Scientist: The target is bacterial methylated-DNA--[protein]-cysteine S-methyltransferase.

Target sequence: MRLTWLDEVLVALDFDAVQSGAESMDVAAWMMPTLDWLAAYCSAGSLAPFPEMKPPEMKPKGTAFQRKVWAELLHIPWGESITYAELARRVASSPRAVGGALRANPLPIFIPCHRVVAASGLGGYAGASELGQARKRWLLQHEGGSTRV

Starting binder: LTITWRLEPVEDPPDGDPNPYRMIGIIVDDDGRVSIVVLVVRLVVRETRNDDDRPVYTMDMAILN

In silico complex, binder last:
Amino acid sequence: MRLTWLDEVLVALDFDAVQSGAESMDVAAWMMPTLDWLAAYCSAGSLAPFPEMKPPEMKPKGTAFQRKVWAELLHIPWGESITYAELARRVASSPRAVGGALRANPLPIFIPCHRVVAASGLGGYAGASELGQARKRWLLQHEGGSTRV
Amino acid sequence: LTITWRLEPVEDPPDGDPNPYRMIGIIVDDDGRVSIVVLVVRLVVRETRNDDDRPVYTMDMAILN
Repeated sequence: MRLTWLDEVLVALDFDAVQSGAESMDVAAWMMPTLDWLAAYCSAGSLAPFPEMKPPEMKPKGTAFQRKVWAELLHIPWGESITYAELARRVASSPRAVGGALRANPLPIFIPCHRVVAASGLGGYAGASELGQARKRWLLQHEGGSTRV
Repeated sequence: LTITWRLEPVEDPPDGDPNPYRMIGIIVDDDGRVSIVVLVVRLVVRETRNDDDRPVYTMDMAILN
């Protein structure tokens, strides 16, 4: 996966980025809060409870509507989910419109679009790739497991 | 319970390939028991320029275990 910063602020996560070169600079100290958060997220549920709810500073690029939807996602706690209809109500929109904004999320995991589910509980949104649906399922299962201890 | 993560460069990278790191998680439970988690990851950090000639930093991460 690839993480992207602009002005030392996290702006994107891309799962499908292909590593193309061998040359690398050192990891900067200002990158570490993002790495620490991500490592804590991956370690939660199997080893320890998630130690922090607040993500690193982020500036996802998008329309005013997209940013409104993404900001609302940050209120959904770890191990919880809401429906597309409920999210649509919170932002005074439609399930189709919020579904589009969720697909445009540049910072998956950090902005928890995976916590929005269909009312049927089938674990996803229509039209997602098999890989995208598998990732969403893994993230939901990972978060659901952390409450058992 | 506390979790602390540390990155250490691998001194003998396989095939002279770029900069694998060990991510070392130190976990201390409420009883003071210590557990250690180690992942081997490839991190490739680059600086590029966007259309506004501002520096953009990228990090490519892959688990190598």

All structures and binding effects here are computed predictions rather than experimental measurements.

What does the binder candidate V37A+R46S do?

Colleague: Predicted affinity is about the same, so the starting design remains the template, the best design so far, on which candidates are built. Both positions lie on binder strand 3. Residue 37 has no stable target contact either way, while serine 46 gives up a hydrogen bond to the target's G21 backbone, suggesting that bond is dispensable.

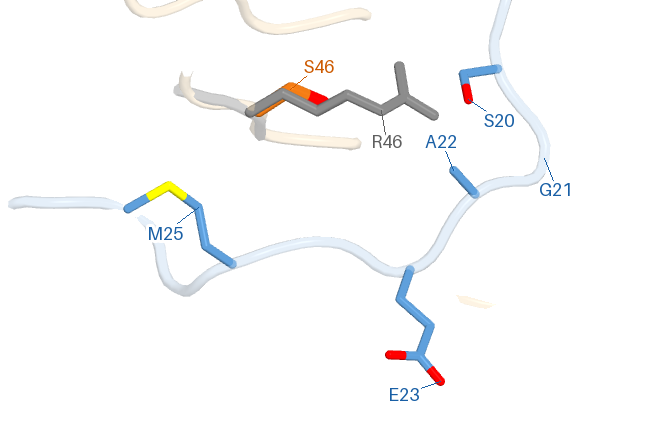
R46S near target G21 and M25, with the old side chain gray, the new one orange and target residues blue. In every panel, a dashed line is a polar contact in that particular model; the text counts only contacts that most of the models share.

Scientist: How about Y21R+V45F?

Colleague: It is predicted to bind worse, and has no reliable pose. Binder Y21 has no lasting contact, but V45 makes backbone hydrogen bonds to target S24 and M25 and nestles against M25, V27 and M31. Phenylalanine may crowd that space, though neither replacement is isolated.

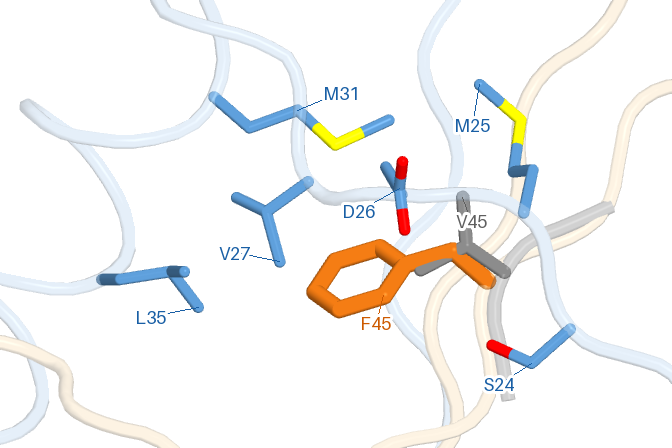
V45F beside target M25, V27 and M31.

Scientist: And I3F+L7F, on strand 1?

Colleague: The modelled interaction is essentially unchanged, and the pair is dropped. Binder F3 reaches target A40 and P51, while F7 keeps target V27 and adds M32 and L35. Extra hydrophobic contact need not bring a gain.

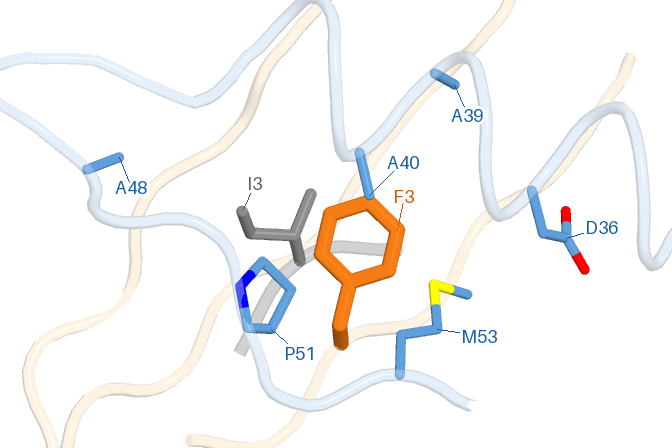
I3F near target A40 and P51.

Scientist: What comes of L1P+I26T?

Colleague: Predicted affinity is higher, and this becomes the template. Binder loop residue 1 trades target P49 for a light touch on P51, while residue 26 still has no steady partner. Binder W5 gains target A40, and binder M61 loses its packing against target M1. These shifts don't reveal which replacement helps.

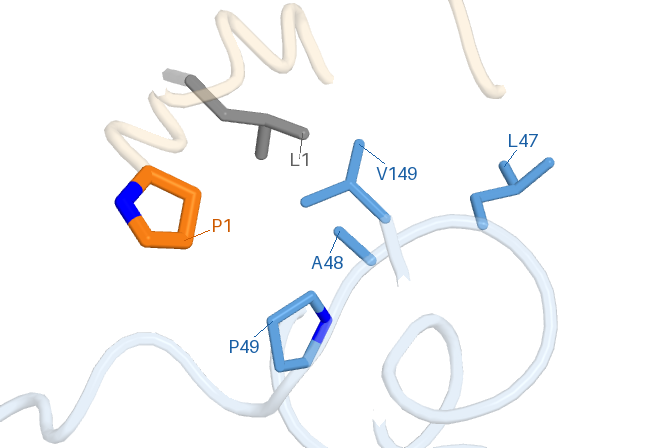
L1P near target L47, A48 and P49.

Scientist: What about M59F, on strand 4?

Colleague: The modelled interaction gets far weaker. Binder M59 pairs its backbone with target L3 and fits among L3, W5, V27, M31 and L35. Phenylalanine yields no dependable pose, perhaps because a rigid ring cannot follow the space that flexible methionine fills.

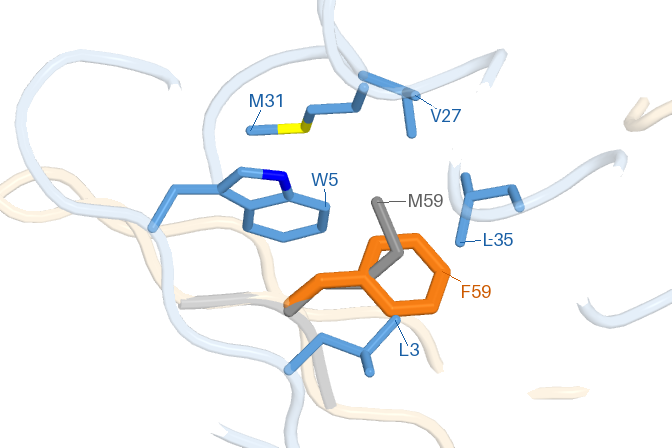
M59F among target L3, W5, M31 and L35.

Scientist: How does L7D+D60E fare?

Colleague: It is predicted to bind far worse, with its placement uncertain. Binder L7 normally covers target V27 and M32, a greasy surface ill suited to aspartate. Binder D60 forms a salt bridge with target R2, which the longer glutamate might disturb. Either could be responsible.

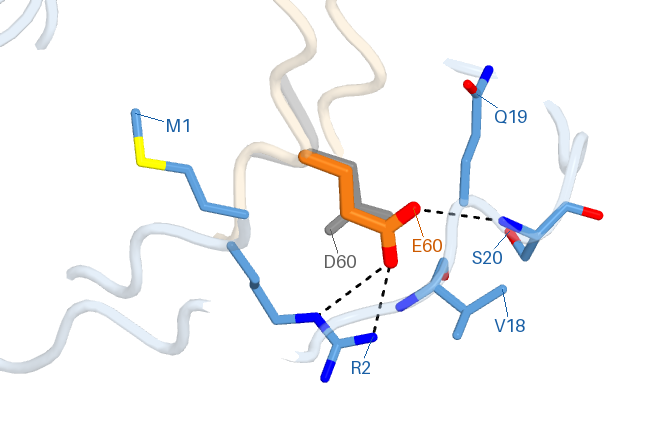
D60E beside target R2 and Q19.

Scientist: And M23L, on strand 2?

Colleague: The modelled interaction gets stronger, so L23 joins the template. Methionine rests against target L35 and A39, whereas leucine only grazes M32 and A39. Binder L43 now reaches target L35, so the shorter side chain may give a neighbour room to settle.

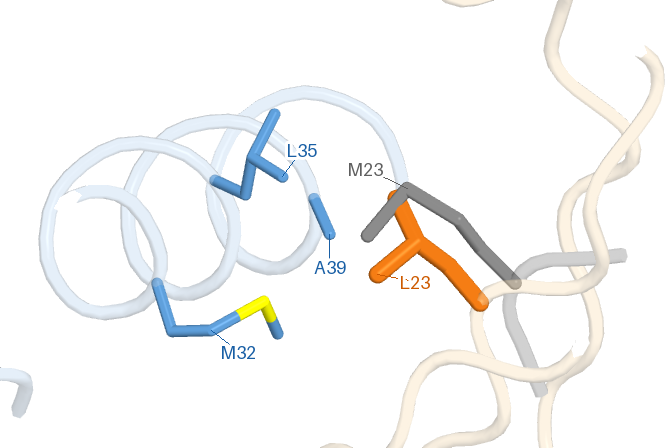
M23L near target M32, L35 and A39.

Scientist: What happens with P18V+M61D?

Colleague: Predicted affinity is far lower. Binder loop residue 18 skims target A22 either way. On strand 4, D61 keeps the backbone hydrogen bond to target M1 but loses methionine's contact with L35. A charge beside that hydrophobic helix residue is the likelier cause, though the pair leaves this open.

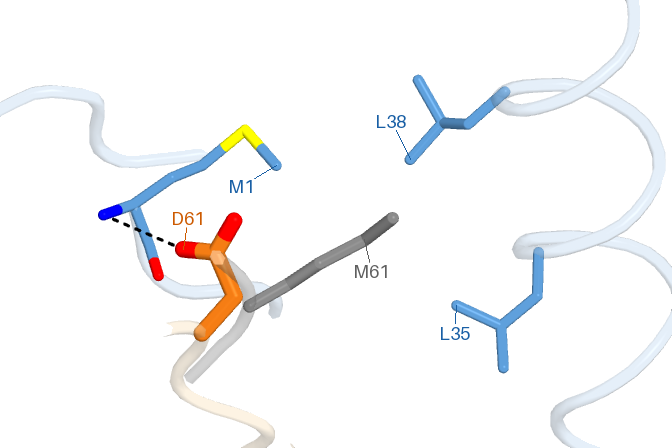
M61D near target M1, L35 and L38.

Scientist: What does M59I do?

Colleague: This candidate is predicted to bind worse. Isoleucine retains the backbone bond to target L3 and still meets W5, M31 and L35, but its side chain misses L3 and V27. Hydrophobicity alone seems insufficient without methionine's reach and flexibility.

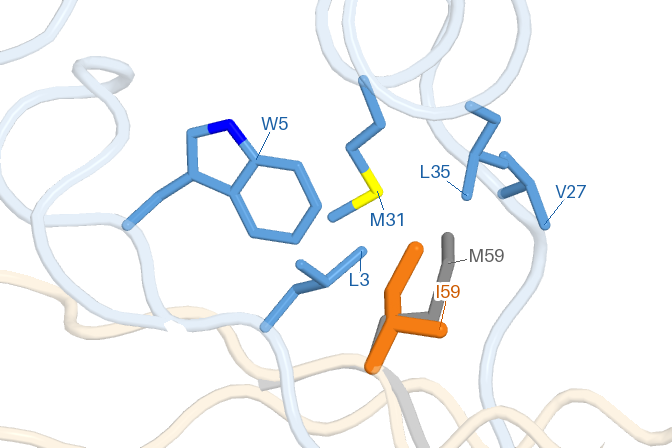
M59I among target L3, W5, V27 and M31.

Scientist: And E47K, on strand 3?

Colleague: Predicted affinity is lower. Both side chains only brush target M25, so the contacts don't explain the cost of reversing the charge.

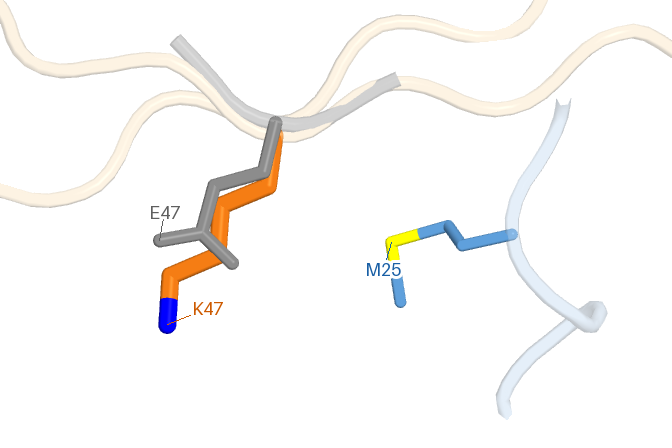
E47K beside target M25.

Scientist: How about W5F, on the binder's strand 1?

Colleague: The modelled interaction gets weaker. Both rings lie against the target helix at D36, A39 and A40, but phenylalanine lacks the ring NH that hydrogen bonds to the D36 backbone. Losing that bond probably matters.

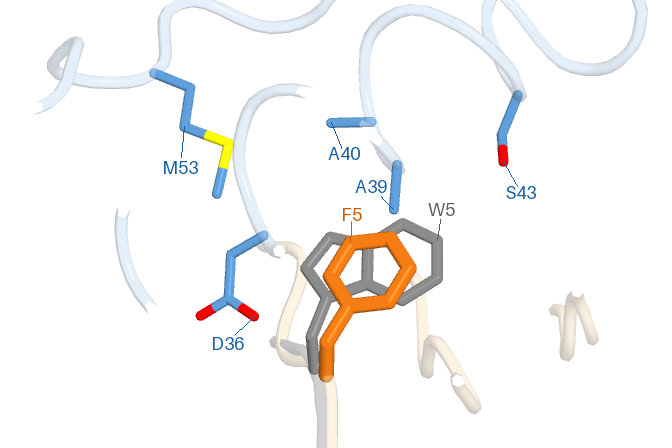
W5F against target D36, A39 and A40.

Scientist: What is the effect of L43A, on strand 3?

Colleague: Predicted affinity is much lower. Leucine leans on target L35, while alanine scarcely reaches S24 and V27. Binder I63 also loses target C42. Trimming this side chain may leave a hydrophobic gap and loosen the wider fit.

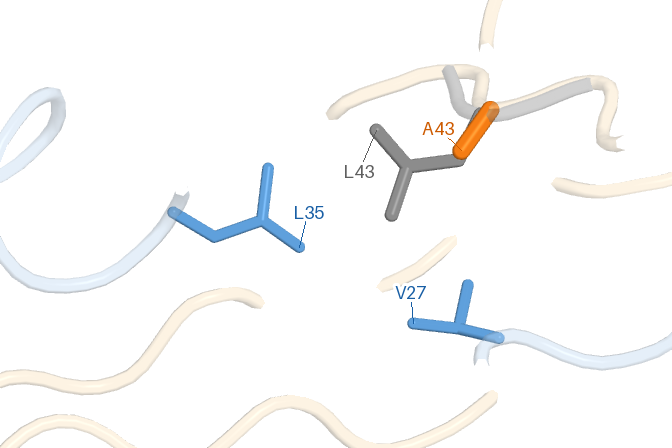
L43A near target V27 and L35.

Scientist: And L7K+R46Y?

Colleague: The modelled interaction gets much weaker. Binder K7 loses leucine's contacts with target V27 and M32. Binder Y46 turns glancing contacts into packing against target S20 and A22, and hydrogen bonds to R2. Both candidates with a charge at binder position 7 suffer, which suggests it should stay hydrophobic, although each carries another replacement.

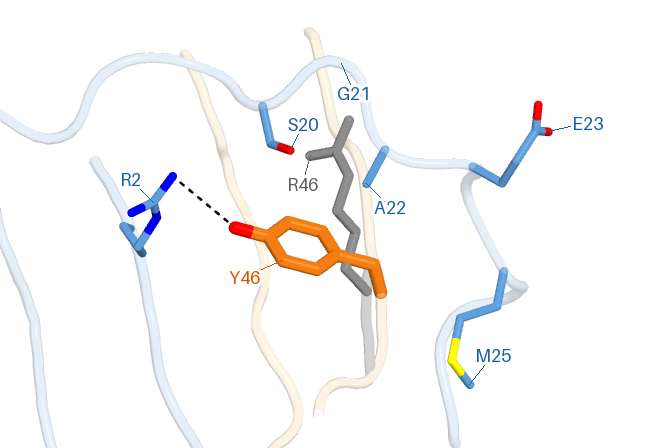
R46Y near target R2, S20 and A22.

Scientist: Where does D60T lead?

Colleague: It is predicted to bind far worse. Threonine touches target V18 and Q19 but cannot replace aspartate's salt bridge to R2, and several binder contacts with the target helix disappear too. The charge pair may help hold strand 4 in place.

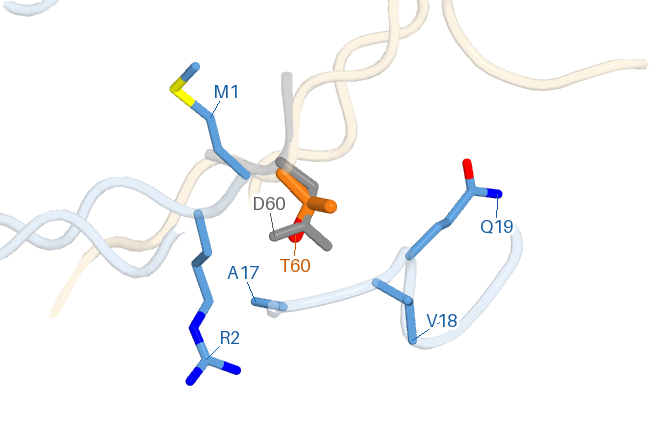
D60T beside target R2, V18 and Q19.

Scientist: What about M59R?

Colleague: Predicted affinity is far lower, and no trustworthy pose emerges. Arginine is long and flexible, but would presumably bury a charge in methionine's hydrophobic pocket.

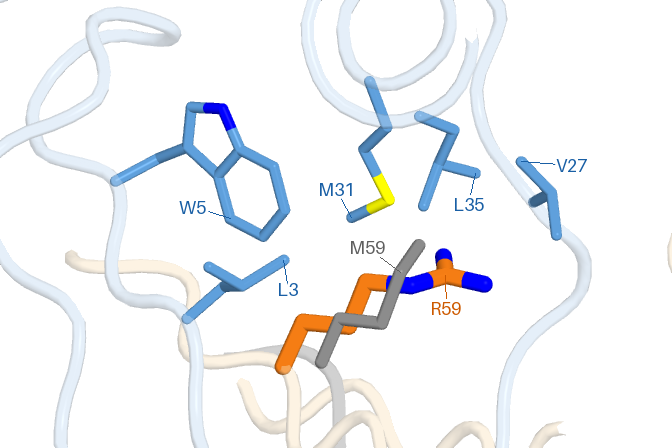
M59R among target L3, W5, M31 and L35.

Scientist: How does V45H do?

Colleague: The modelled interaction gets far weaker, leaving the binder's position unresolved. Valine fits against target M25, V27 and M31, where histidine would bring a larger, more polar ring. Together with the earlier phenylalanine candidate, this points to limited room.

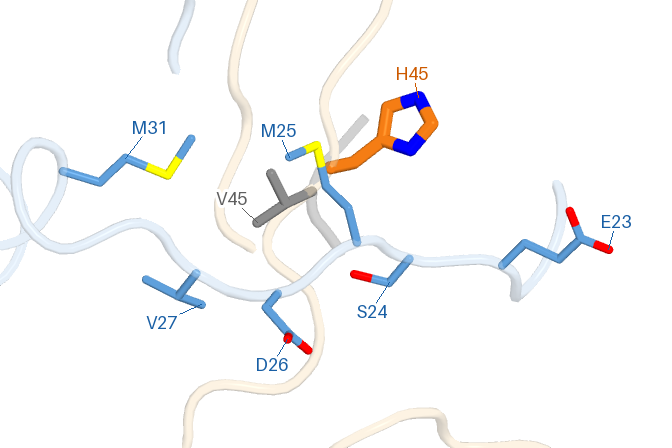
V45H laid onto the earlier design's pose, near target M25, V27 and M31.

Scientist: And Y57T, on strand 4?

Colleague: It is predicted to bind better and becomes the template. Threonine keeps the backbone bond to target W5 and the packing against W5 and W30, but releases M25 and M31. Binder Y21 and L43 now meet target V27, with L43 leaving target L35, and binder E47 settles against target M25. Less bulk may let neighbouring strands draw closer.

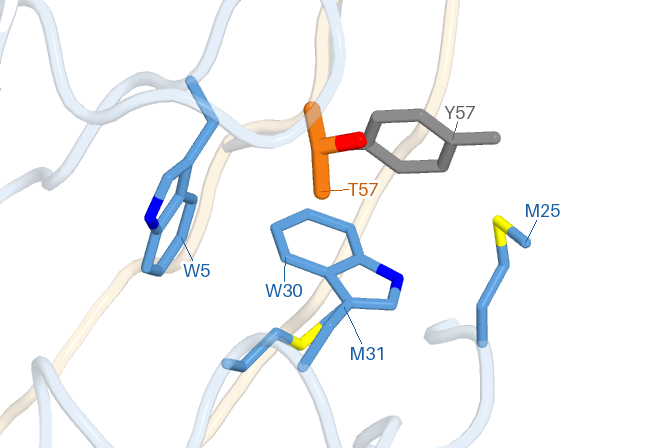
Y57T beside target W5, M25, W30 and M31.

Scientist: What does V44N do, on strand 3?

Colleague: Predicted affinity is much lower. Either residue contacts target S24, though binder Y21 loses target V27. The contacts hardly explain so large a drop; asparagine may support the strand less well than beta-branched valine.

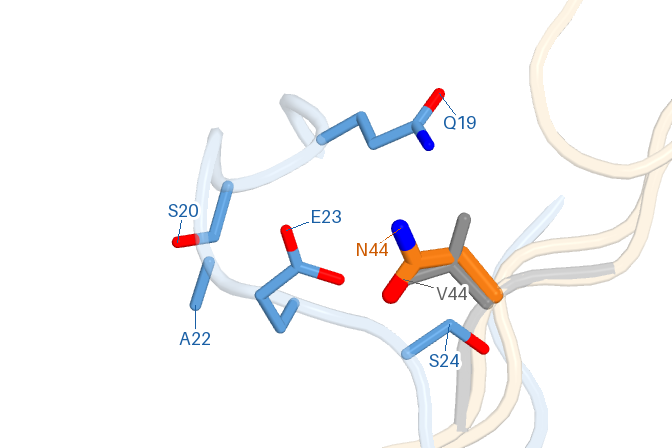
V44N near target E23 and S24.

Scientist: And T57W?

Colleague: The modelled interaction gets weaker, so T57 stays. Tryptophan regains target M25 and M31, but binder Y21 and L43 both lose target V27. As with tyrosine, a large ring seems to make its own contacts at its neighbours' expense.

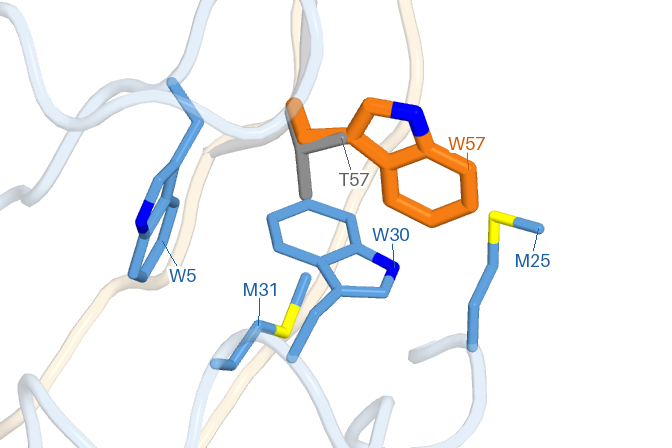
T57W beside target W5, M25, W30 and M31.

Scientist: Which design comes out best overall?

Colleague: The one carrying L1P+M23L+I26T+Y57T, which has a confidently modelled interface and is predicted to bind far better than the start.

Final binder: PTITWRLEPVEDPPDGDPNPYRLIGTIVDDDGRVSIVVLVVRLVVRETRNDDDRPVTTMDMAILN

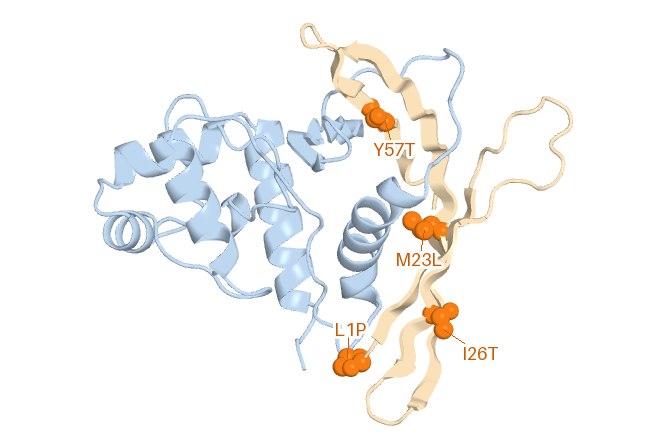
The final complex, with the target pale blue, the binder pale orange and side chains that differ from the start as orange spheres.

Scientist: What does this target want from a binder?

Colleague: The predictions favor backbone pairing supported by well-fitted hydrophobic side chains. Binder residues 55, 57, 59 and 61 pair with target D7, W5, L3 and M1, while binder V45 holds the target loop at S24 and M25.

On the binder, they favor flexible methionine at 59, compact threonine at 57, valines at 44 and 45, and leucines at 23 and 43. Hydrophobic residues at 7 and 61 also look useful, on evidence from paired replacements. Polar anchors come from binder D60, bridging to target R2, and binder W5, bonding to the target's D36 backbone.

They disfavor charges facing the hydrophobic patch, rings at binder positions 45, 57 and 59, alanine at 43, asparagine at 44, lysine at 47, and the loss of either polar anchor.